# Substitutions in a minibinder against a Pedobacter antarcticus peptidase M23 domain-containing protein

The binder covered a surface made mostly of β-strands on its target, a peptidase M23 domain-containing protein from Pedobacter antarcticus. That surface offered hydrophobic side chains, several aspartates and backbone groups free to form hydrogen bonds. All structures and binding outcomes here were computed from models, and none was measured.

Target sequence, possibly one domain of the protein: MVMIVQYPHTLKFDSASGATTEIDENGDTVIIPGVTTTVEVQCRFEPNSKGQFLISNDGLQLYYAWKVYMPLGEVKLQSGMVITGFQNQDVIAFGTVQRFSEGQLNSTAWL

Starting binder, 87 residues: SREEALARVEELLSAMESYVRELMEMVERGEVDRSRFNELVLRKVSAMSELQRKKVELRRMPRGSRYIDRYADAVLRALEILLEQAQ

Backbone model:
């Protein structure tokens, strides 16, 4: 009998927080860098084997290579984040987030 | 300019993504050792993450600041170094 693991993979990305802005003595806005941390979330990567499309807000069809499922509330991904997927120590997936959605049972990202 | 820096960053992100995608196909065919593939991908991902952060910073700055113009020029100059490190 084979056990099915719902979230057998790990996604990783760098999250930056705490960046602020200040006004210098010349009246110019200056960015004060924040802290970057690496976030890891258990997930399941699935390739887009059926060639499905997303529909953008402009009505354009957008191709995606990976659909990623993760537990609700674990993380909120934003468009543009660079995601790497792992099985154990091996890189198995990679992409930039195109869409993120929270459903009733899990959260979903498309890469 | 800010517009030049943003365009160049997006161009590099696209090129790096294509490169990683090609590497993934190669390792699936057994043309690249798995350990070497992991190392190469992680270098590219690190560079892409830095590029993504630069893009966010450039977009957040108010238009017309002398600081943003100097920062955008510095980003353009630093991109060559970032590309060498990602090789």
């Amino acid at each position: 009998m084979v056990m099915i693991v719902q979230y057998p993979h790990t996604l990783k990305f760098d999250s930056a927080s705490g960046a602020t802005t200040e006004i210098d003595e010349n009246g110019d806005t200056v960015i004060i860098p924040g802290v970057t941390t690496t976030v890891e979330v258990q997930c399941r990567f699935e390739p887009n084997s059926k060639g499905q499309f997303l529909i953008s807000n402009d009505g354009l069809q957008l191709y995606y290579a990976w659909k990623v499922y993760m537990p609700l509330g674990e993380v909120k991904l934003q468009s543009g984040m660079v995601i790497t997927g792992f099985q154990n120590q091996d890189v198995i997936a990679f992409g930039t987030v195109q869409r993120f959605s929270e459903g009733q049972l899990n959260s979903t990202a498309w890469l | 300019s800010r517009e030049e820096a943003l365009a160049r960053v997006e161009e590099l992100l696209s090129a790096m993504e294509s490169y990683v995608r090609e590497l993934m196909e190669m390792v699936e065919r057994g043309e690249v050792d798995r350990s070497r593939f992991n190392e190469l991908v992680l270098r590219k991902v690190s560079a892409m993450s830095e590029l993504q952060r630069k893009k966010v910073e450039l977009r957040r700055m108010p238009r017309g600041s002398r600081y943003i113009d100097r920062y955008a020029d510095a980003v353009l100059r630093a991109l060559e170094i970032l590309l060498e490190q990602a090789q």

At the outset, binder helices 1 and 2 lay over target V82, F86, V91, A93 and F94, with polar contacts from helix 2 to target D14, G80 and D90. The end of helix 2, the following loop and helix 3 met target T29, V30 and I31. Each mutant was made from the working design, meaning the best one so far, and compared with it.

1. M48K weakened the predicted interaction. M48, on binder helix 2, had rested against target V82 and F94, and with lysine there the binder could not be placed reliably. A charged amine probably suited that hydrophobic patch poorly, and methionine stayed.

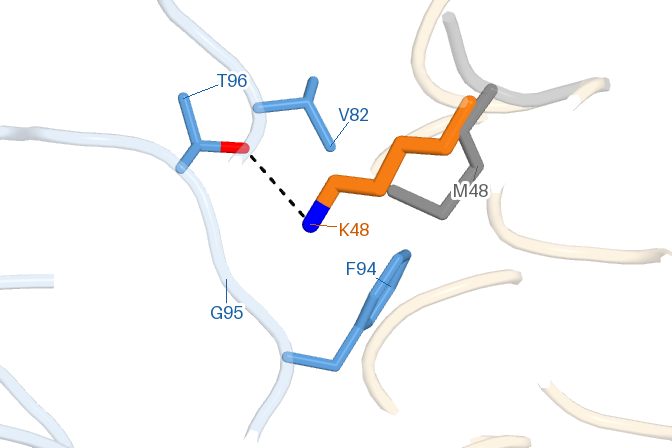
M48K beside target V82, F94 and T96, with the old side chain gray, the new one orange and target residues blue. These views use one predicted model apiece and draw its polar contacts as dashes; the text counts only contacts that most of the models share.

2. The S49F mutant was expected to bind less tightly than the working design. Binder S49, on helix 2, had only grazed target D14 and V82, and the mutant gave no trustworthy complex. I suspect the ring needed more room than the serine's site allowed.

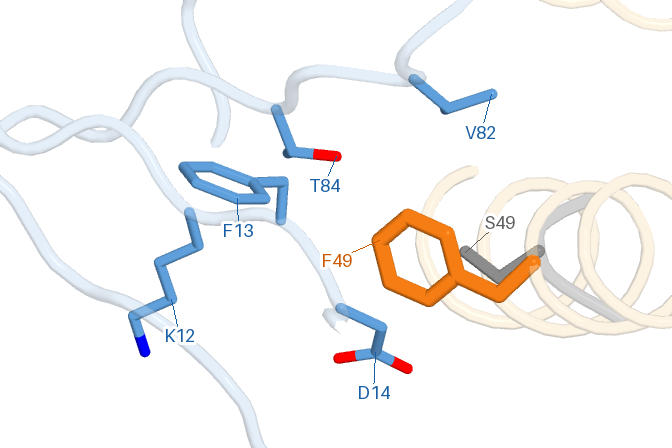
S49F with target K12, D14, V82 and T84.

3. E57D made no appreciable difference to modelled complex formation. Both acids, late in binder helix 2, leaned on target I31, so the contact survived the loss of a methylene. The working design kept glutamate.

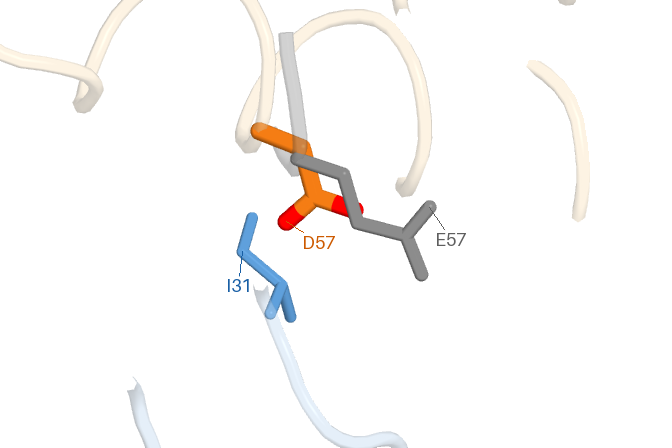
E57D beside target I31.

4. The mutant combining V20Y, N38H and R60Q showed a loss in computed affinity. Binder V20, on helix 1, had contacted target F94. On helix 2, N38 had hydrogen-bonded to target D90 and the V91 backbone, while R60 had brushed target A19. No dependable binding mode emerged. Crowding by tyrosine or loss of the asparagine's hydrogen bonds could have been responsible, but neither was tested alone.

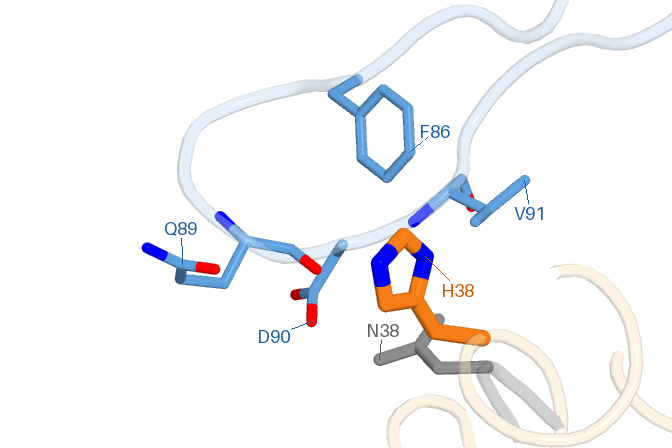
N38H, laid onto the earlier design's pose, with target F86, Q89, D90 and V91.

5. Q52K weakened the modelled interaction. Q52, on binder helix 2, had sat against target G80 and hydrogen-bonded to its backbone, whereas the mutant's placement was uncertain. The longer, charged lysine presumably could not reproduce the neutral amide's fit.

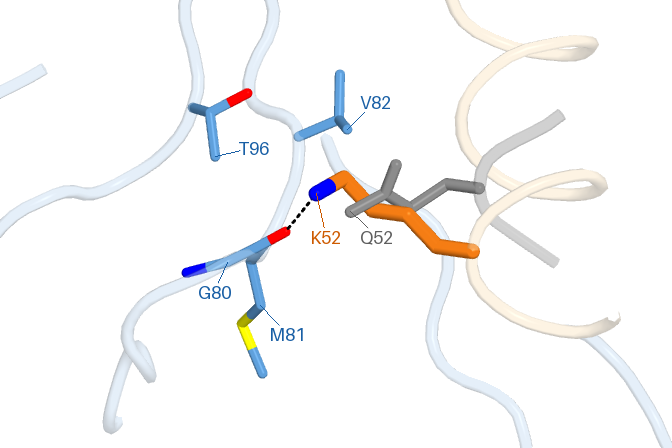
Q52K near target G80, M81, V82 and T96.

6. The R53T mutant was predicted to bind about as well as the working design. Binder helix 2 lost its salt bridge to target D14, and threonine only skimmed target A16. Elsewhere, binder M61 left target I31, binder Y67 moved from target V30 to I23, and binder R70 gained a hydrogen bond to the target G27 backbone. Either the salt bridge mattered little or these shifts compensated. Arginine was retained.

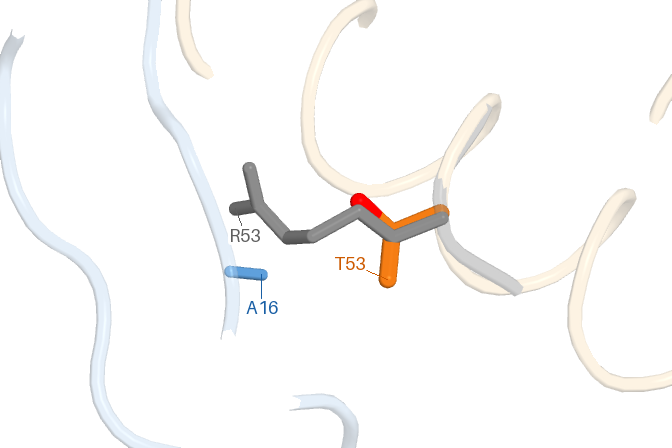
R53T beside target A16, with the old binder laid onto the new pose.

7. L83A had little consequence for predicted complex formation. Neither side chain at this helix 3 position held a lasting contact with the target. Binder Y67 lost touch with target V30 at no evident cost, and the substitution was not adopted.

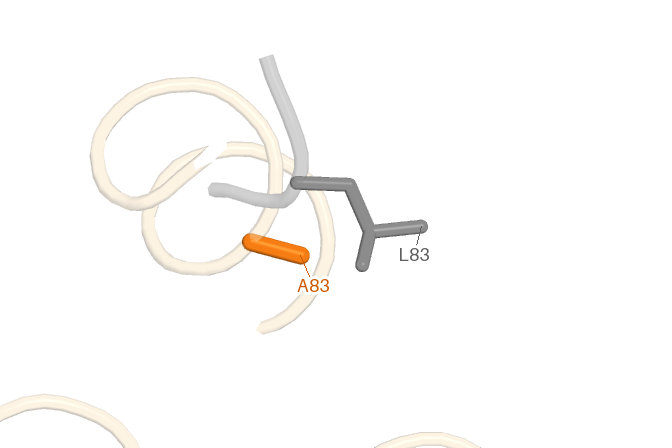
L83A, with no target residue near enough to draw.

8. E57T left computed affinity essentially unchanged. The shorter threonine gave up the glutamate's contact with target I31, suggesting that this helix 2 contact contributed little. The starting sequence remained the working design.

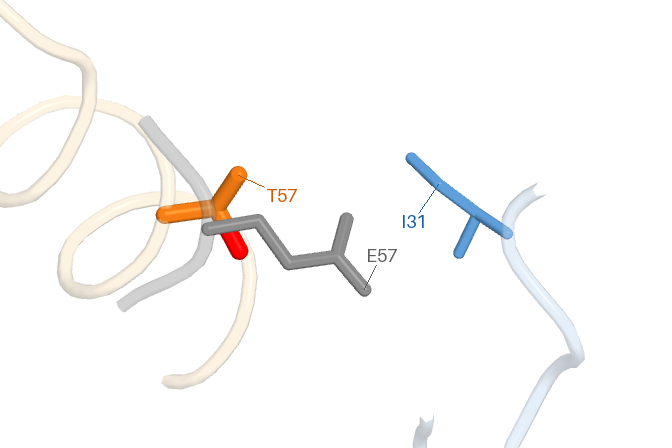
E57T beside target I31.

9. Together, M24I, R53Y and R66Q weakened the predicted interaction. Binder M24, on helix 1, had covered target A93 and F94, R53 had paired with target D14, and the loop residue R66 had lightly touched target D28. The mutant had no reliable placement. A β-branched isoleucine may have fitted less well than flexible methionine, or tyrosine may have been too bulky, but the effects could not be separated.

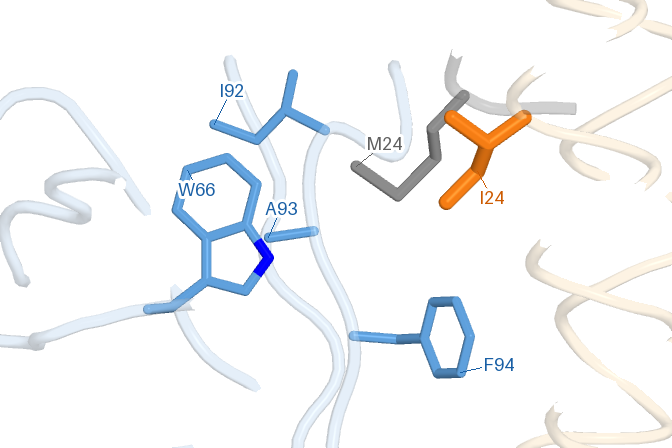
M24I with target W66, I92, A93 and F94.

10. The V20A mutant was expected to hold the target less tightly. Valine on binder helix 1 had pressed against target F94, and with alanine the complex became uncertain. Removing two methyl groups probably left the ring poorly covered. Mutant 4, with tyrosine here among other changes, was also consistent with a preference for a medium-sized side chain.

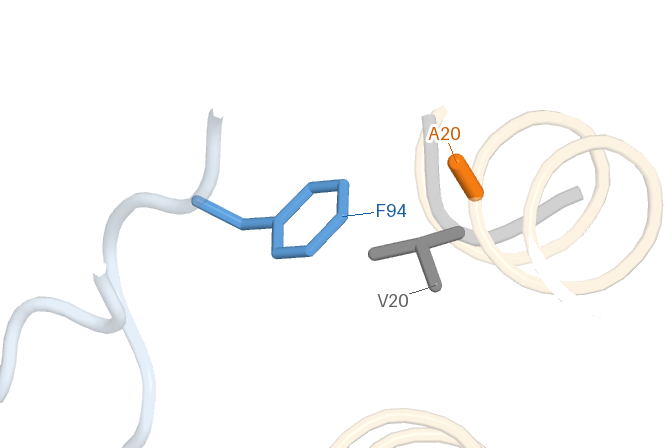
V20A, laid onto the earlier design's pose, beside target F94.

11. V45A brought a large gain in predicted complex formation. Valine in the middle of binder helix 2 had leaned on target F94, whereas alanine only grazed target V82, T84 and F94. Binder V41 gained a contact with F94, and binder E17 lost one. My inference is that the smaller side chain let the helix settle better against the strands, perhaps helped by alanine's greater helix propensity. This became the working design.

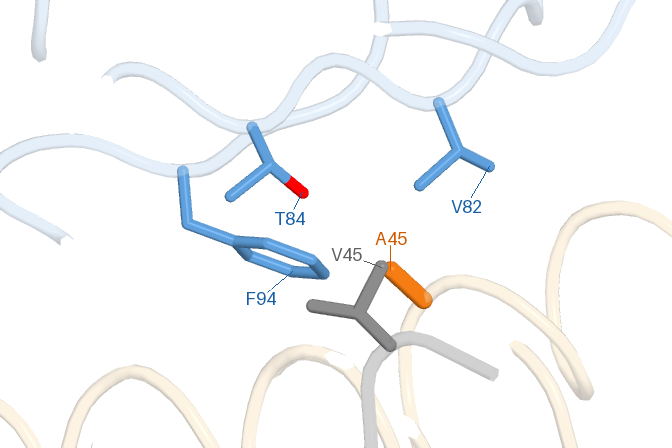
V45A with target V82, T84 and F94.

12. M24F produced a gain in computed affinity. In the working design, this helix 1 methionine contacted only target A93, but phenylalanine spread across V91, I92, A93 and F94. Binder A45 also closed onto target F94, while binder M61 left target I31. The broad, rigid ring seemed well suited to this hydrophobic stretch of strand, and it was carried forward with V45A.

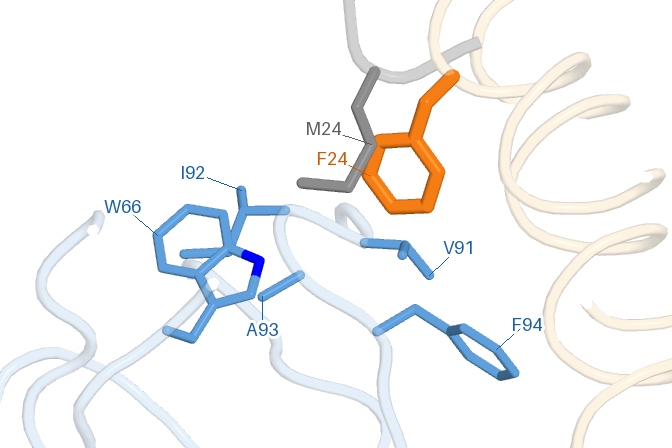
M24F with target W66, V91, I92, A93 and F94.

13. S49N, Y71F and V75L together weakened the modelled interaction. On binder helix 2, N49 lay against target V82 and hydrogen-bonded to its backbone, where serine had scarcely reached, and R53 gained a bond to the target D14 backbone. On helix 3, position 71 exchanged target I31 for T21, and position 75 lost its slight contact with I31. Leaving I31, or desolvating the new amide, may have outweighed the added bonds, but the contacts did not settle the matter. None of the three was kept.

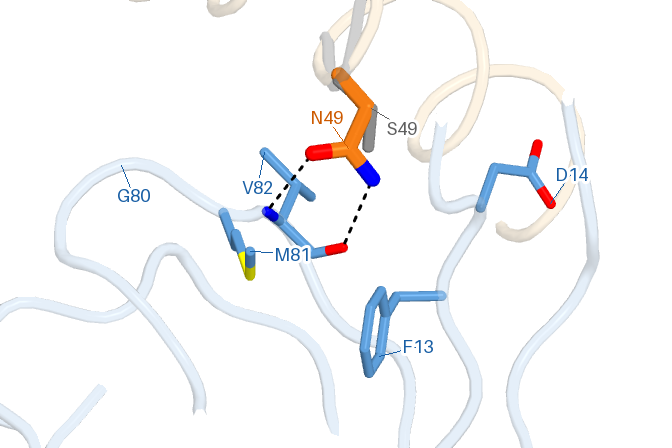
S49N with target D14, G80, M81 and V82.

14. The mutant carrying R34H, S46F and Y71V was predicted to bind far less tightly. On binder helix 2, R34 had lain along target D90 and hydrogen-bonded to the V91 backbone, and histidine did neither. Position 46 only brushed target D14 with either side chain. On helix 3, valine lost the tyrosine's contact with target I31. The shorter side chains may have loosened both ends of the interface at once, though no substitution was isolated.

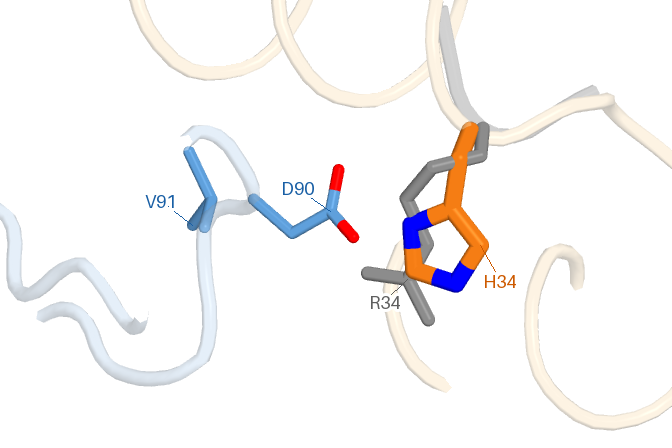
R34H beside target D90 and V91.

15. K44Y, K54Y and L79A jointly improved predicted complex formation. None of the original residues had made a persistent target contact, and neither did binder Y44 on helix 2 or A79 on helix 3. Y54, on helix 2, now lay against target I31. Binder Y67 also gained a hydrogen bond to target T21, while binder M48 lost target V82. An aromatic ring covering the isoleucine was a plausible explanation, but the other substitutions could have acted through the binder's fold. All three entered the working design.

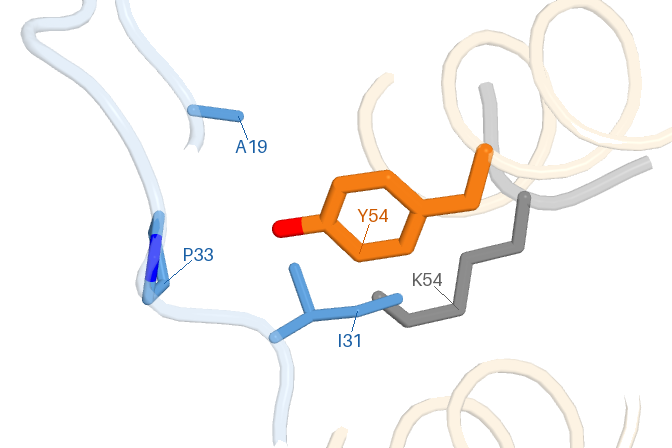
K54Y with target A19, I31 and P33.

16. L42E gave no real change in computed affinity. Glutamate on binder helix 2 kept the leucine's contact with target F86, and binder N38 added close contact with target D90. The glutamate's methylenes may have served against the ring while its charge stayed solvated. Leucine was retained.

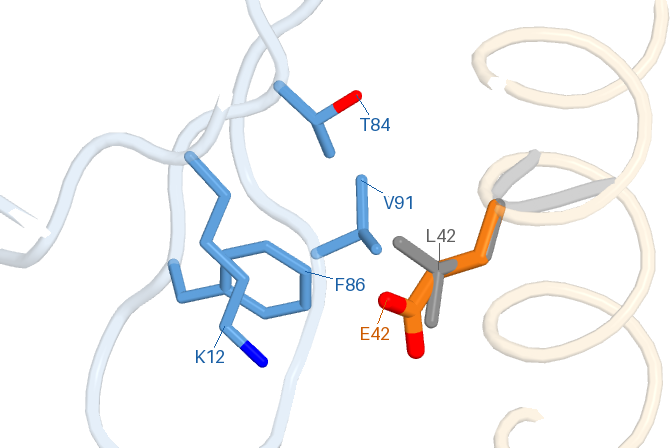
L42E with target K12, T84, F86 and V91.

The best design overall was mutant 15, which carried M24F, K44Y, V45A, K54Y and L79A. It was predicted to bind far better than the start, and its interface was modelled with confidence.

Final sequence: SREEALARVEELLSAMESYVRELFEMVERGEVDRSRFNELVLRYASAMSELQRYKVELRRMPRGSRYIDRYADAVLRAAEILLEQAQ

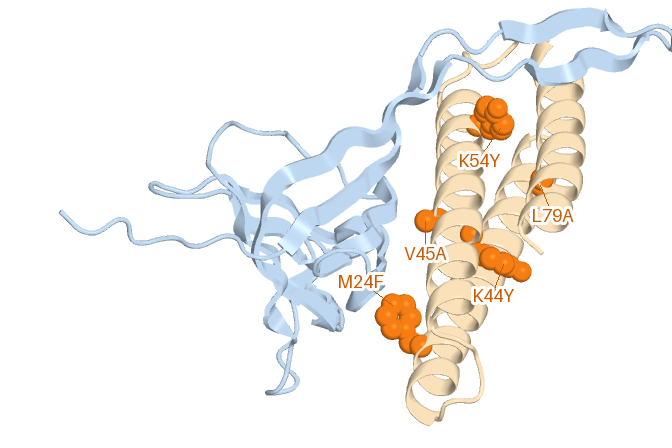
The whole final complex, with the target pale blue, the binder pale orange and the side chains that differ from the start as orange spheres.

The predictions favored a closely fitted hydrophobic surface over target V91 to F94. On the binder, that meant valine at 20, phenylalanine at 24, a small alanine at 45 and methionine at 48, alongside the untested F37 and V41. Around this core, the favored design kept polar R34 and N38 against target D90 and the V91 backbone, Q52 against target G80, and a small serine at 49. Binder tyrosines 54, 67 and 71 covered a second patch at target T21 and I31. The evidence for positions 34, 38, 54 and 71 came only from combined substitutions, and 67 was never varied.

The models disfavored lysine at binder position 48 or 52, phenylalanine at 49, alanine at 20 and the extra bulk of valine at 45. They tolerated the single substitutions tried at 42, 53, 57 and 83. Above all, they rewarded matching side-chain size to the space around target F94, with more bulk at binder position 24 and less at 45.